# Reading a nanobody interface with a bacterial UPF0033 protein

An asparagine in a short loop of the target stood out at this site, with aromatic side chains of the binder gathered around it and an arginine hydrogen-bonded to its backbone. Beside the loop lay strands displaying threonine, leucine and valine. The target was a bacterial UPF0033 domain-containing protein, and the binder was a nanobody (VHH).

Target sequence: MQTLDLTGLKCPLPILRAKKALATLDSGATLTILATDPGAPADFAAFCHHTGHELLQSSEANGVFTLVLKRK

Starting nanobody: QLQLVESGGGLVQAGGSLRLSCTASGRPLLMGWFRQGPGKEREFVARIIWSSGSTYYADSVKGRFTISRDNAKNTLYLQMNSLKSEDTAVYYCAALRRITGVVKNLFSSWGKGTRVTVSS

Predicted complex (target, then binder):
């Protein structure tokens, strides 16, 4: 499992950073992300849909989103 | 896990001010304040993202409370102004040190709390 702190970053930076991190992972590996951009849940859902990565979890608490992606 | 030690609680008159502090044993990813009033469930007050300083507040305290941090001292602050009797509670410092795979609760480390009593 790899982790990535994207808090404080705004579109398009969270997606760009996640894309870079995913490129270093083997198929089936997971990436756990923290983000604060209000658009992040929708952006990551769309990103996973278009790329074939899997969005295993999308949750929110106190203005912080936790997103778990699985590398295709 | 971080060790978290709160201080600054006490008795204060309504309309007054109080500043809480919380010292962490290491660098967090984010920290926050929660409170539990008499006969109530614990509720969120505010949190700050350690790297960016980005803040987020519960509606009940916006404009009256200010969360801040001192990166060099690993210390979290809560400046409480225009205090009301409903602010009476035990205030807890909370932190996240590292992202884990278990994300049911955002905060993984908690202090023992500091009591704030607001008298009318």
């Amino acid at each position: 499992m790899q982790t990535l702190d994207l808090t404080g970053l705004k579109c398009p930076l969270p997606i760009l950073r996640a894309k870079k991190a995913l490129a270093t992972l083997d198929s089936g590996a997971t990436l756990t992300i923290l983000a604060t951009d209000p658009g992040a849940p929708a952006d990551f859902a769309a990103f996973c849909h278009h790329t074939g990565h899997e969005l295993l979890q999308s949750s929110e608490a106190n203005g912080v989103f936790t997103l778990v992606l699985k590398r295709k | 896990q971080l060790q978290l030690v709160e201080s600054g609680g006490g008795l204060v008159q309504a309309g007054g001010s109080l500043r809480l502090s919380c010292t962490a044993s290491g660098r967090p990813l984010l920290m926050g304040w929660f409170r539990q009033g008499p006969g109530k469930e614990r509720e969120f007050v505010a949190r700050i993202i350690w790297s960016s300083g980005s803040t987020y507040y519960a509606d009940s305290v916006k404009g009256r409370f200010t969360i801040s941090r001192d990166n060099a001292k690993n210390t979290l602050y809560l400046q409480m102004n225009s205090l009301k009797s409903e602010d009476t509670a035990v205030y807890y410092c909370a932190a996240l040190r590292r992202i884990t795979g278990v994300v049911k609760n955002l905060f993984s480390s908690w202090g023992k709390g500091t009591r704030v009593t607001v008298s009318s």

All structures and binding changes described here were computed predictions, and none was measured. Numbering runs sequentially along each chain, without an antibody scheme. Every edit was made in the binder, and each variant was built on and compared with the baseline, the best design up to that point.

## 1. I99->P

Binder I99 lay across target T3, T32 and L34, on the face of the strands. With proline there, the modelled interaction got weaker. No reliable binding geometry emerged, so the reason had to be inferred: proline has a shorter reach than isoleucine and restricts the backbone, and either could have disturbed the fit.

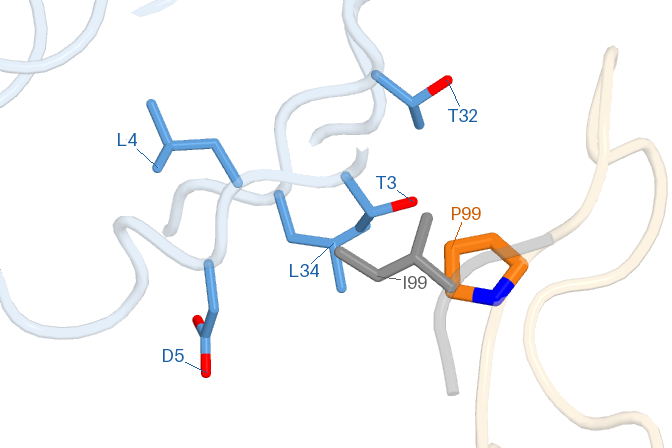
I99->P near target T3, T32 and L34, with the old side chain gray, the new one orange and target residues blue. Each close-up shows one of several predicted models, with close polar atoms joined by dashes; a bond that most other predictions lack is treated as absent in the text.

## 2. R47->Q/I49->F/Y56->T/I99->N

Binder R47 hydrogen-bonded to the backbone of target N62 and G63 and leaned on target V64. Binder I49 met target T7 and T36, Y56 covered target N62 and G63, and I99 sat on the strands. Predicted affinity decreased sharply, and the model could not place the variant with confidence. Loop and strand contacts had probably been disrupted together, but no single edit could be blamed.

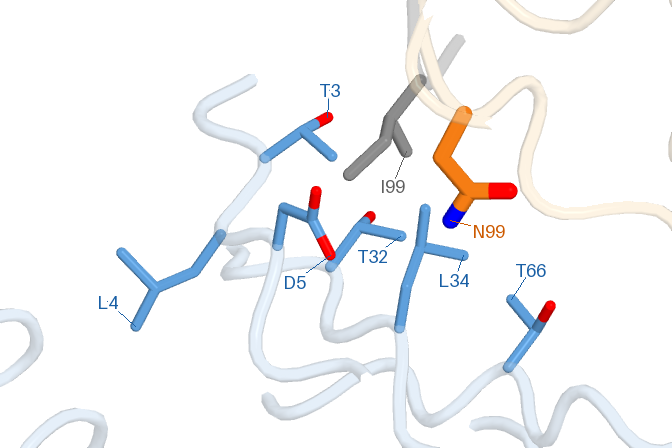
The I99->N edit beside target T3, T32, L34 and T66.

## 3. V103->L

Binder V103 only grazed target Q57, S59 and T66. Lengthening it to leucine was predicted to be harmless but brought no gain, so the starting design remained the baseline. The leucine did reach target L34. An added hydrophobic contact was thus not enough by itself, perhaps because binder I99 already covered part of that residue.

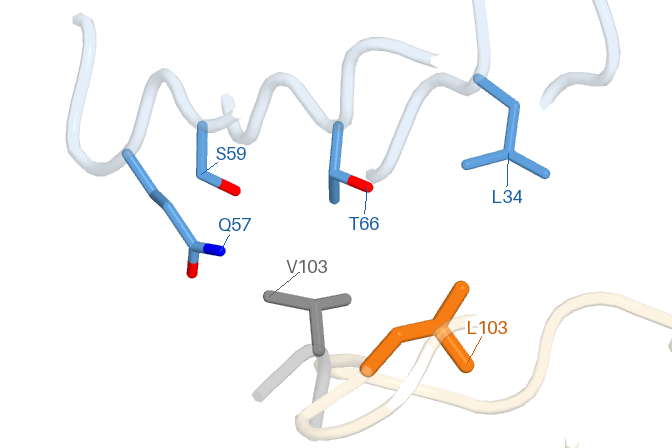
V103->L with target L34, Q57, S59 and T66.

## 4. R47->S

This edit changed only the arginine that bonded to the backbone of target N62 and G63 and rested against target V64. It was predicted to be very damaging, and the binder's position became uncertain. Arginine carries hydrogen-bond donors at the end of a long chain, well suited to reaching backbone carbonyls. Serine was probably too short to span that gap.

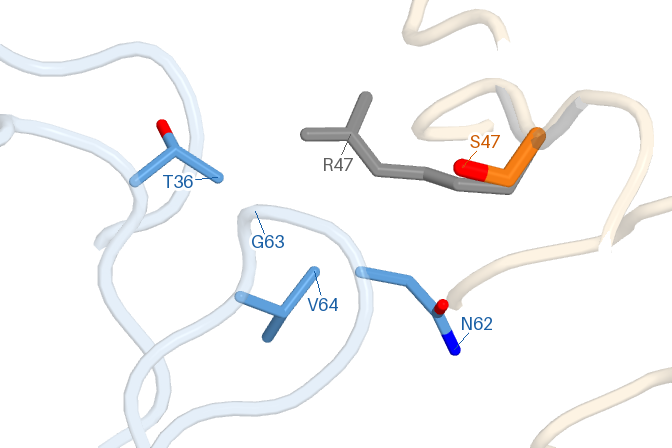
R47->S, overlaid on the baseline's pose, near target N62, G63 and V64.

## 5. I99->P/T100->S/V103->L/K104->V

All these edits fell in the binder's long third recognition loop. I99 lay on the target strands, T100 brushed target M1 and T32, V103 skimmed target Q57, S59 and T66, and K104 had no lasting partner. By the model, the variant was less likely to bind, and it had no dependable placement. The proline, harmful alone in variant 1, may have been sufficient cause.

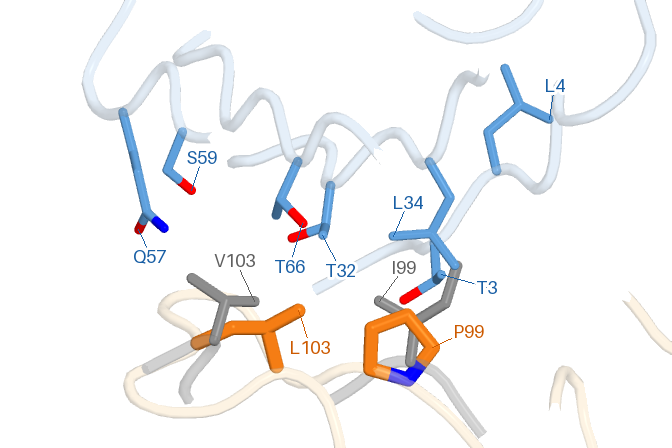
I99->P/V103->L among target T3, T32, L34, Q57 and T66.

## 6. L96->V/T100->V/V103->S/K104->E

These binder positions were peripheral. L96 just reached target L34, T100 and V103 made only glancing contacts, and K104 made no steady one. Predicted affinity decreased, leaving no well-defined complex. The old contacts did not explain the loss, though a change in the binder loop's shape or charge might have contributed.

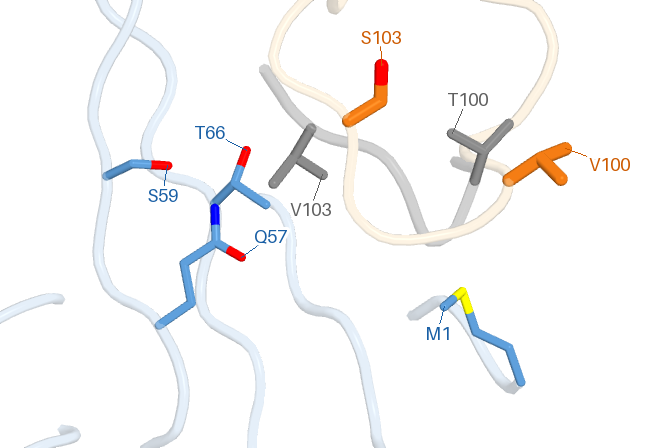
T100->V/V103->S with target M1, Q57, S59 and T66.

## 7. L30->H/Y56->F/L106->Y

Binder L30 lightly touched target L34 and V64, Y56 lay against target N62 and G63, and L106 rested on target V64. The modelled interaction got much weaker, with no trustworthy arrangement of the chains. Replacing the leucines around a small hydrophobic target residue with partly polar rings plausibly spoiled the fit, although the edits were not separated.

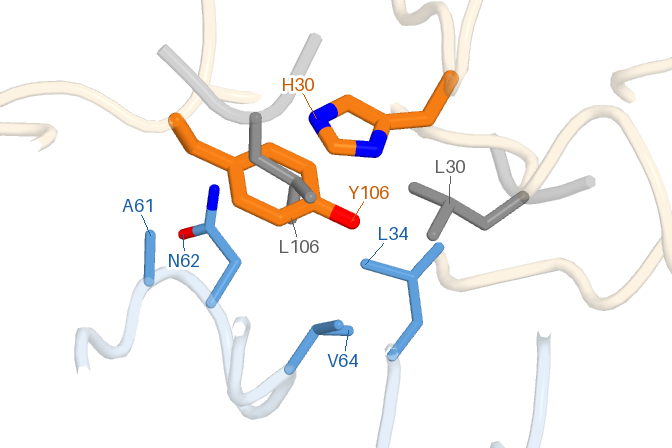
L30->H/L106->Y around target L34, A61, N62 and V64.

## 8. L29->D/I99->L/L106->D

Binder L29 sat at the edge of target D5, while I99 covered the strands and L106 met target V64. The combination was predicted to be very harmful, and no clear binding mode was found. One new aspartate may have been repelled by target D5. The other would have faced a valine, which cannot compensate a charge for losing its surrounding water.

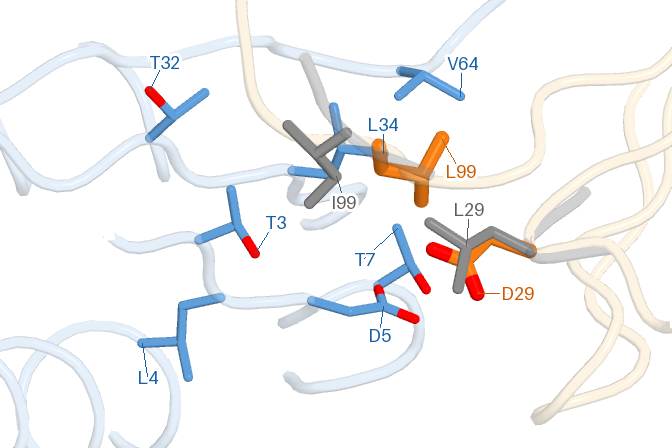
L29->D/I99->L, superimposed on the baseline's pose, with target T3, D5, T32 and L34.

## 9. I99->N

Asparagine replaced the isoleucine lying over target T3, T32 and L34, changing polarity more than size. The model judged this variant less likely to bind and left its placement unresolved. Threonines carry methyl groups as well as hydroxyls, so together with the leucine they probably formed a patch that preferred a nonpolar partner.

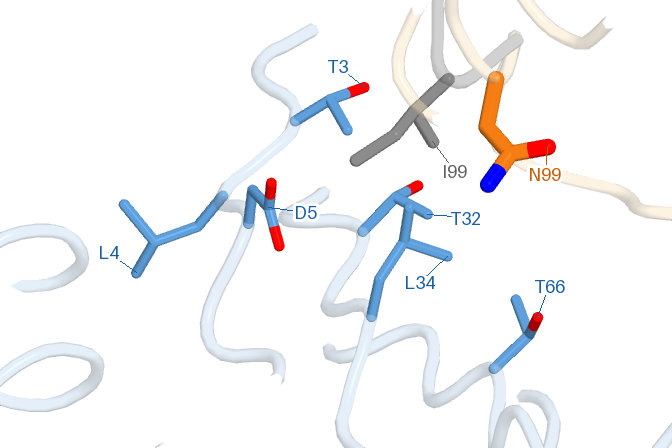
I99->N facing target T3, D5, T32 and L34.

## 10. R47->N/S52->L/T100->V/V103->T

Binder R47 held the backbone of the target loop. S52 had only faint contact with target G8, and binder T100 and V103 were similarly marginal. Predicted affinity decreased greatly, and new contacts could not be assigned. As with serine in variant 4, asparagine may have lacked the reach of arginine, though the accompanying edits could also have mattered.

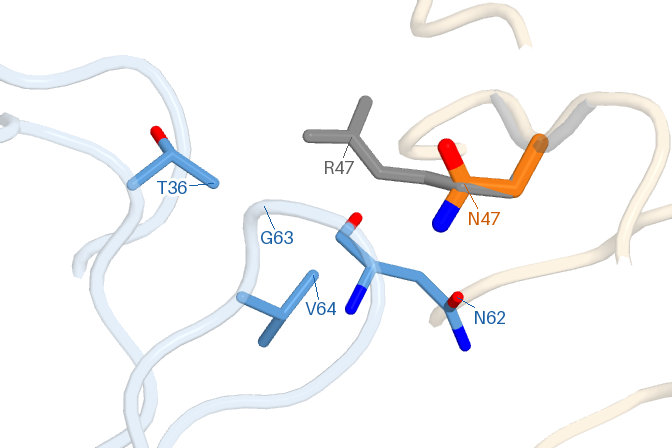
R47->N, laid over the baseline's pose, beside target T36, N62, G63 and V64.

## 11. I49->L/Y56->F/L96->D/F107->Y

Binder I49 contacted target T7 and T36, and Y56 contacted target N62 and G63. Binder L96 and F107 just brushed target L34 and N62, respectively. Together the edits were predicted to be harmful, and the model settled on no firm geometry. Aspartate near a target leucine was the most drastic chemical change and hence a reasonable suspect, but the group result said little about each member.

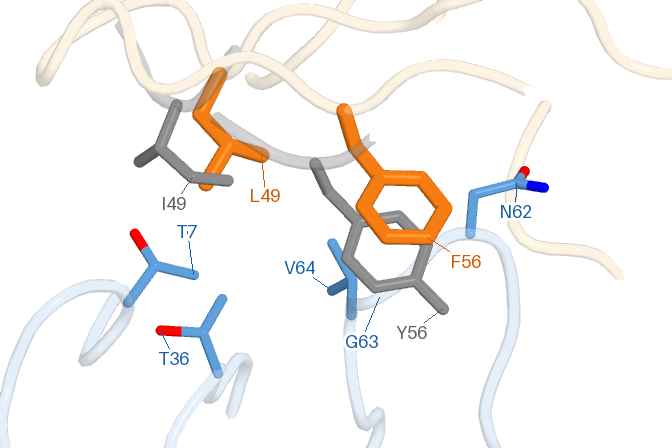
I49->L/Y56->F with target T7, T36, N62 and G63.

## 12. R47->Q/I49->T/I99->L

The edits replaced the arginine at the target loop, the isoleucine against target T7 and T36, and the isoleucine on the strands. The modelled interaction got weaker, and its geometry was uncertain. The loss was smaller than in variant 2, which also carried R47->Q, so the accompanying edits apparently influenced its size.

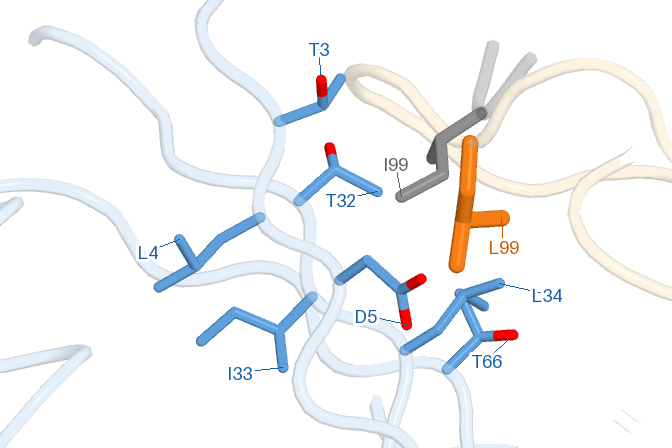
I99->L, overlaid on the baseline's pose, near target T3, T32, I33 and L34.

## 13. R47->L/S51->Q/Y56->F

Binder R47 and Y56 both engaged target N62 and G63, while S51 skirted target D5 and T7. This variant was far less likely to bind, by the model, and could not be positioned reliably. Leucine's side chain cannot donate hydrogen bonds, so losing the arginine's hold on the target backbone was again the likeliest explanation.

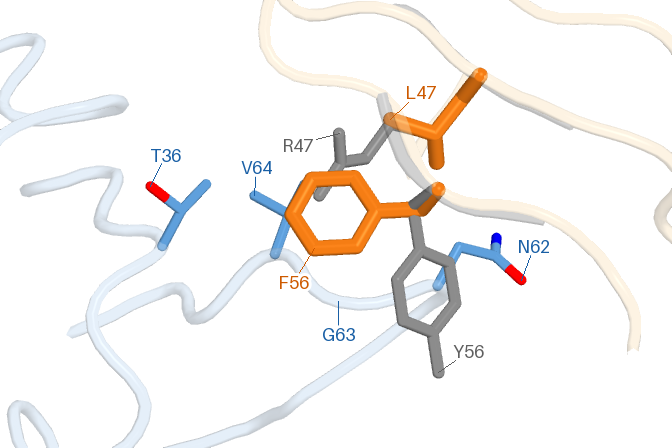
R47->L/Y56->F, set onto the baseline's pose, with target N62, G63 and V64.

## 14. Y56->L/T100->L/G101->R/V103->S

Binder Y56 covered target N62 and G63. The other contacts were light: T100 with target M1 and T32, G101 with target M1, and V103 with target Q57, S59 and T66. Predicted affinity increased, and this variant became the baseline.

The new R101 lay against target M1 and V68 and made a backbone hydrogen bond with target Q57. Binder L56 kept contact with target N62, L100 grazed target T32 and T66, and S103 had no steady partner. Binder R47 no longer leaned on target V64. Extending the interface at position 101 was a plausible source of the gain, but no variant isolated it.

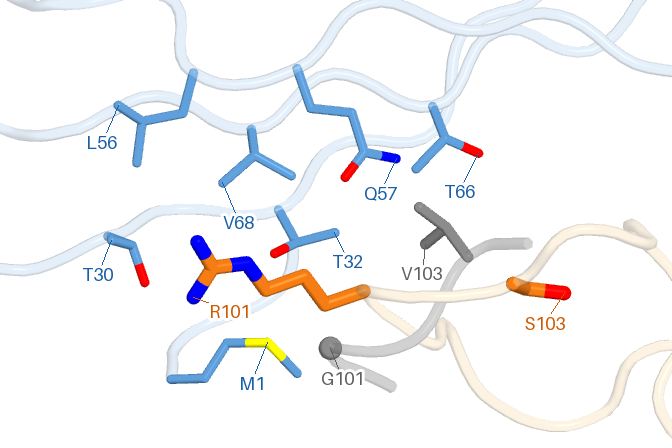
G101->R/V103->S among target M1, T32, Q57, T66 and V68.

## 15. I99->P/R101->G/L106->F

In the new baseline, binder I99 spanned target T3, L4, D5, T32 and L34. R101 engaged target M1, Q57 and V68, and L106 met target V64. The edits were predicted to be severely damaging, and no convincing complex formed in the model. Proline had already been unfavorable, glycine removed the side chain at 101, and phenylalanine added bulk, so each could have contributed.

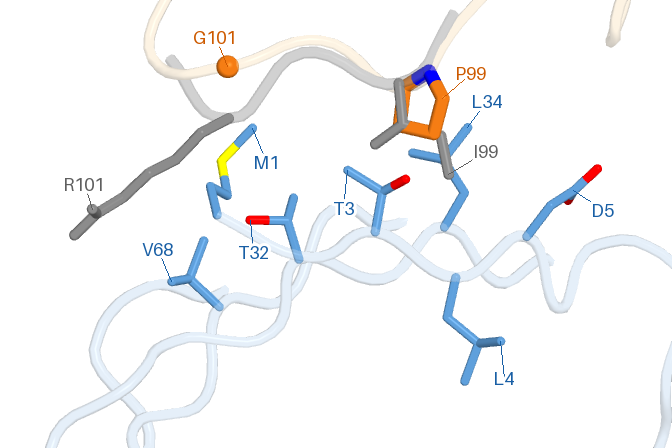
I99->P/R101->G, superimposed on the baseline's pose, with target M1, T3, L34 and V68.

## 16. F107->Y

Binder F107 made only slight contact with target N62, and the edit added a hydroxyl to its ring. The modelled interaction got much stronger, and the edit was carried forward.

Y107 both hydrogen-bonded to target N62 and pressed against it. Binder L30 gained contact with target V64, and L106 with target A61, although R47 lost its bond to the backbone of target G63. The hydroxyl probably gave the polar asparagine a partner and helped seat the nearby leucines. The same edit had been present in variant 11, where other edits or the different baseline presumably masked its value.

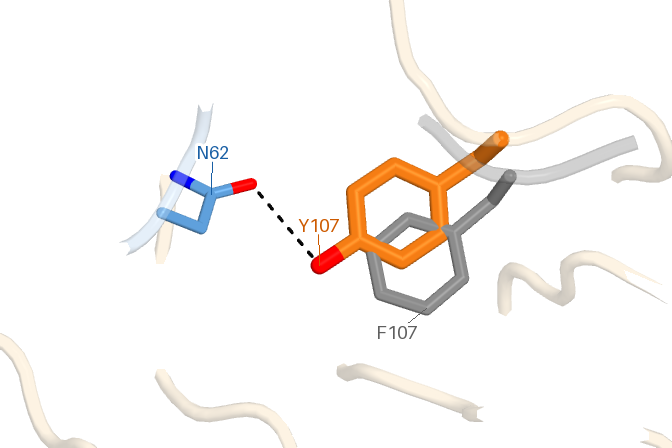
F107->Y next to target N62.

## 17. L29->I/I99->F/L100->T/S103->D

Binder I99 lay broadly across the strands. Around it, L29 brushed target D5 and L34, L100 target T32 and T66, and S103 target Q57, S59 and T66. Predicted affinity decreased steeply, and the baseline was kept.

F99 contacted target T3, T32, I33 and L34, giving up target L4 and D5, and binder R101 lost target V68. Binder I29 and T100 stayed marginal, and D103 had no stable contact. The ring may have fitted the strands less well than isoleucine, though the other edits could have shared the blame.

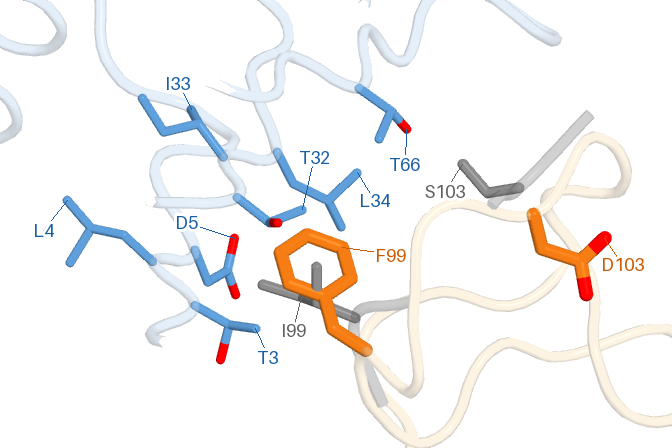
I99->F/S103->D with target T3, T32, I33, L34 and T66.

## 18. L29->F/L100->K/R101->Y

Binder L29 lightly touched target D5 and L34, and L100 did the same at target T32 and T66. R101 lay against target V68 and had a backbone hydrogen bond with target Q57. The combination was predicted to be advantageous and became the baseline.

The binder shifted on the target. F29 now rested on target D5 and L34, K100 skimmed target M1 and T3, and Y101 had no consistent contact. Binder V102 gained target T66, while L30, I49 and I99 lost target V64, T36 and L4, respectively. Better coverage by the ring at 29 may have helped, but it could not be separated from the other edits or the shift. The contacts of R101 were evidently dispensable in this arrangement.

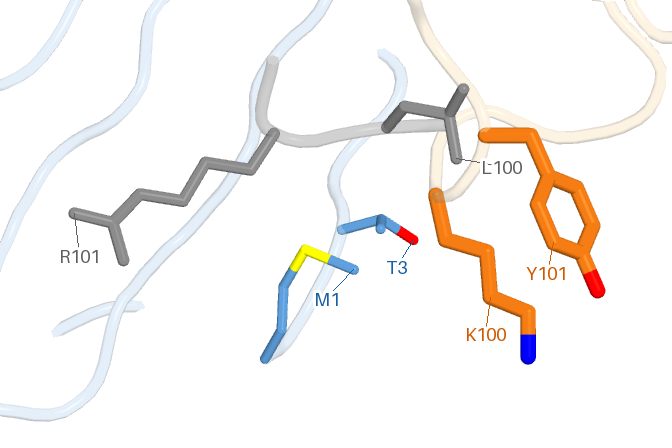
L100->K/R101->Y near target M1 and T3, with the earlier binder overlaid on the variant's pose.

## 19. L106->F

Binder L106 nestled against target A61 and V64, on either side of the asparagine loop. With phenylalanine, the design was much less likely to bind, by the model, and the edit was not kept. No secure placement remained. Both side chains are hydrophobic, so size or shape was the probable problem, consistent with variants 7 and 15, which also put rings here.

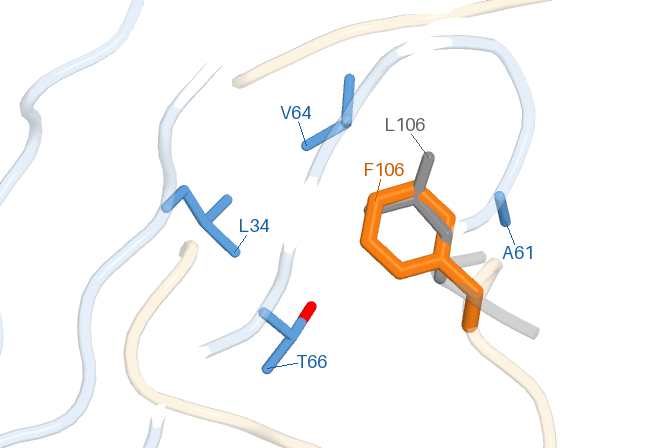
L106->F, laid over the baseline's pose, with target L34, A61, V64 and T66.

## What this target wants from a binder

The best design was variant 18, whose predicted affinity was far higher than that of the starting nanobody. It differed from the start by L29->F/Y56->L/T100->K/G101->Y/V103->S/F107->Y, and its interface was modelled with confidence.

Final nanobody: QLQLVESGGGLVQAGGSLRLSCTASGRPFLMGWFRQGPGKEREFVARIIWSSGSTLYADSVKGRFTISRDNAKNTLYLQMNSLKSEDTAVYYCAALRRIKYVSKNLYSSWGKGTRVTVSS

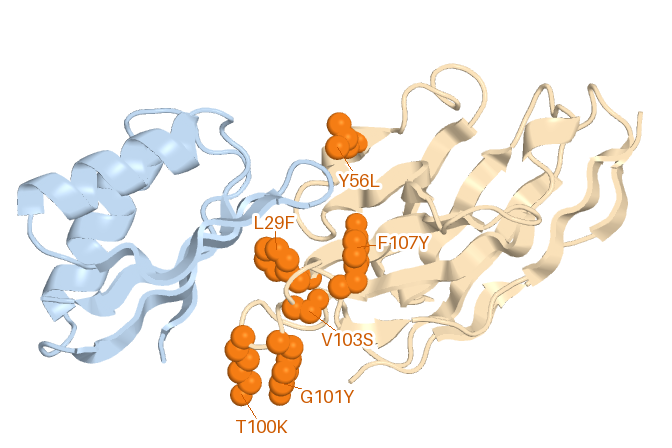
The whole final complex, with the target pale blue, the binder pale orange and side chains that differ from the start as orange spheres.

The predictions favored surrounding target N62 with hydrogen-bonding and nonpolar partners. Arginine at binder position 47 reached its backbone, tyrosine at 107 bonded to it as well, and binder F44 and L56 lay alongside. Single edits supported both the arginine and the tyrosine. Next to them, leucine at 106 suited target A61 and V64.

On the strands, the predictions favored nonpolar cover, with isoleucine at binder position 99 over target T3, D5 and L34. Binder F29 on target D5 and L34 and binder V102 on target T66 extended that cover, and I49 met target T7 nearby, though none of these additional contacts was tested alone. Binder positions 100, 101 and 103 accepted quite different side chains.

The changes to avoid, by the model, were shortening R47, putting proline or asparagine at 99, and enlarging L106 to an aromatic ring. Variants with new acidic residues also fared worse, but always carried other edits, so that warning was less certain.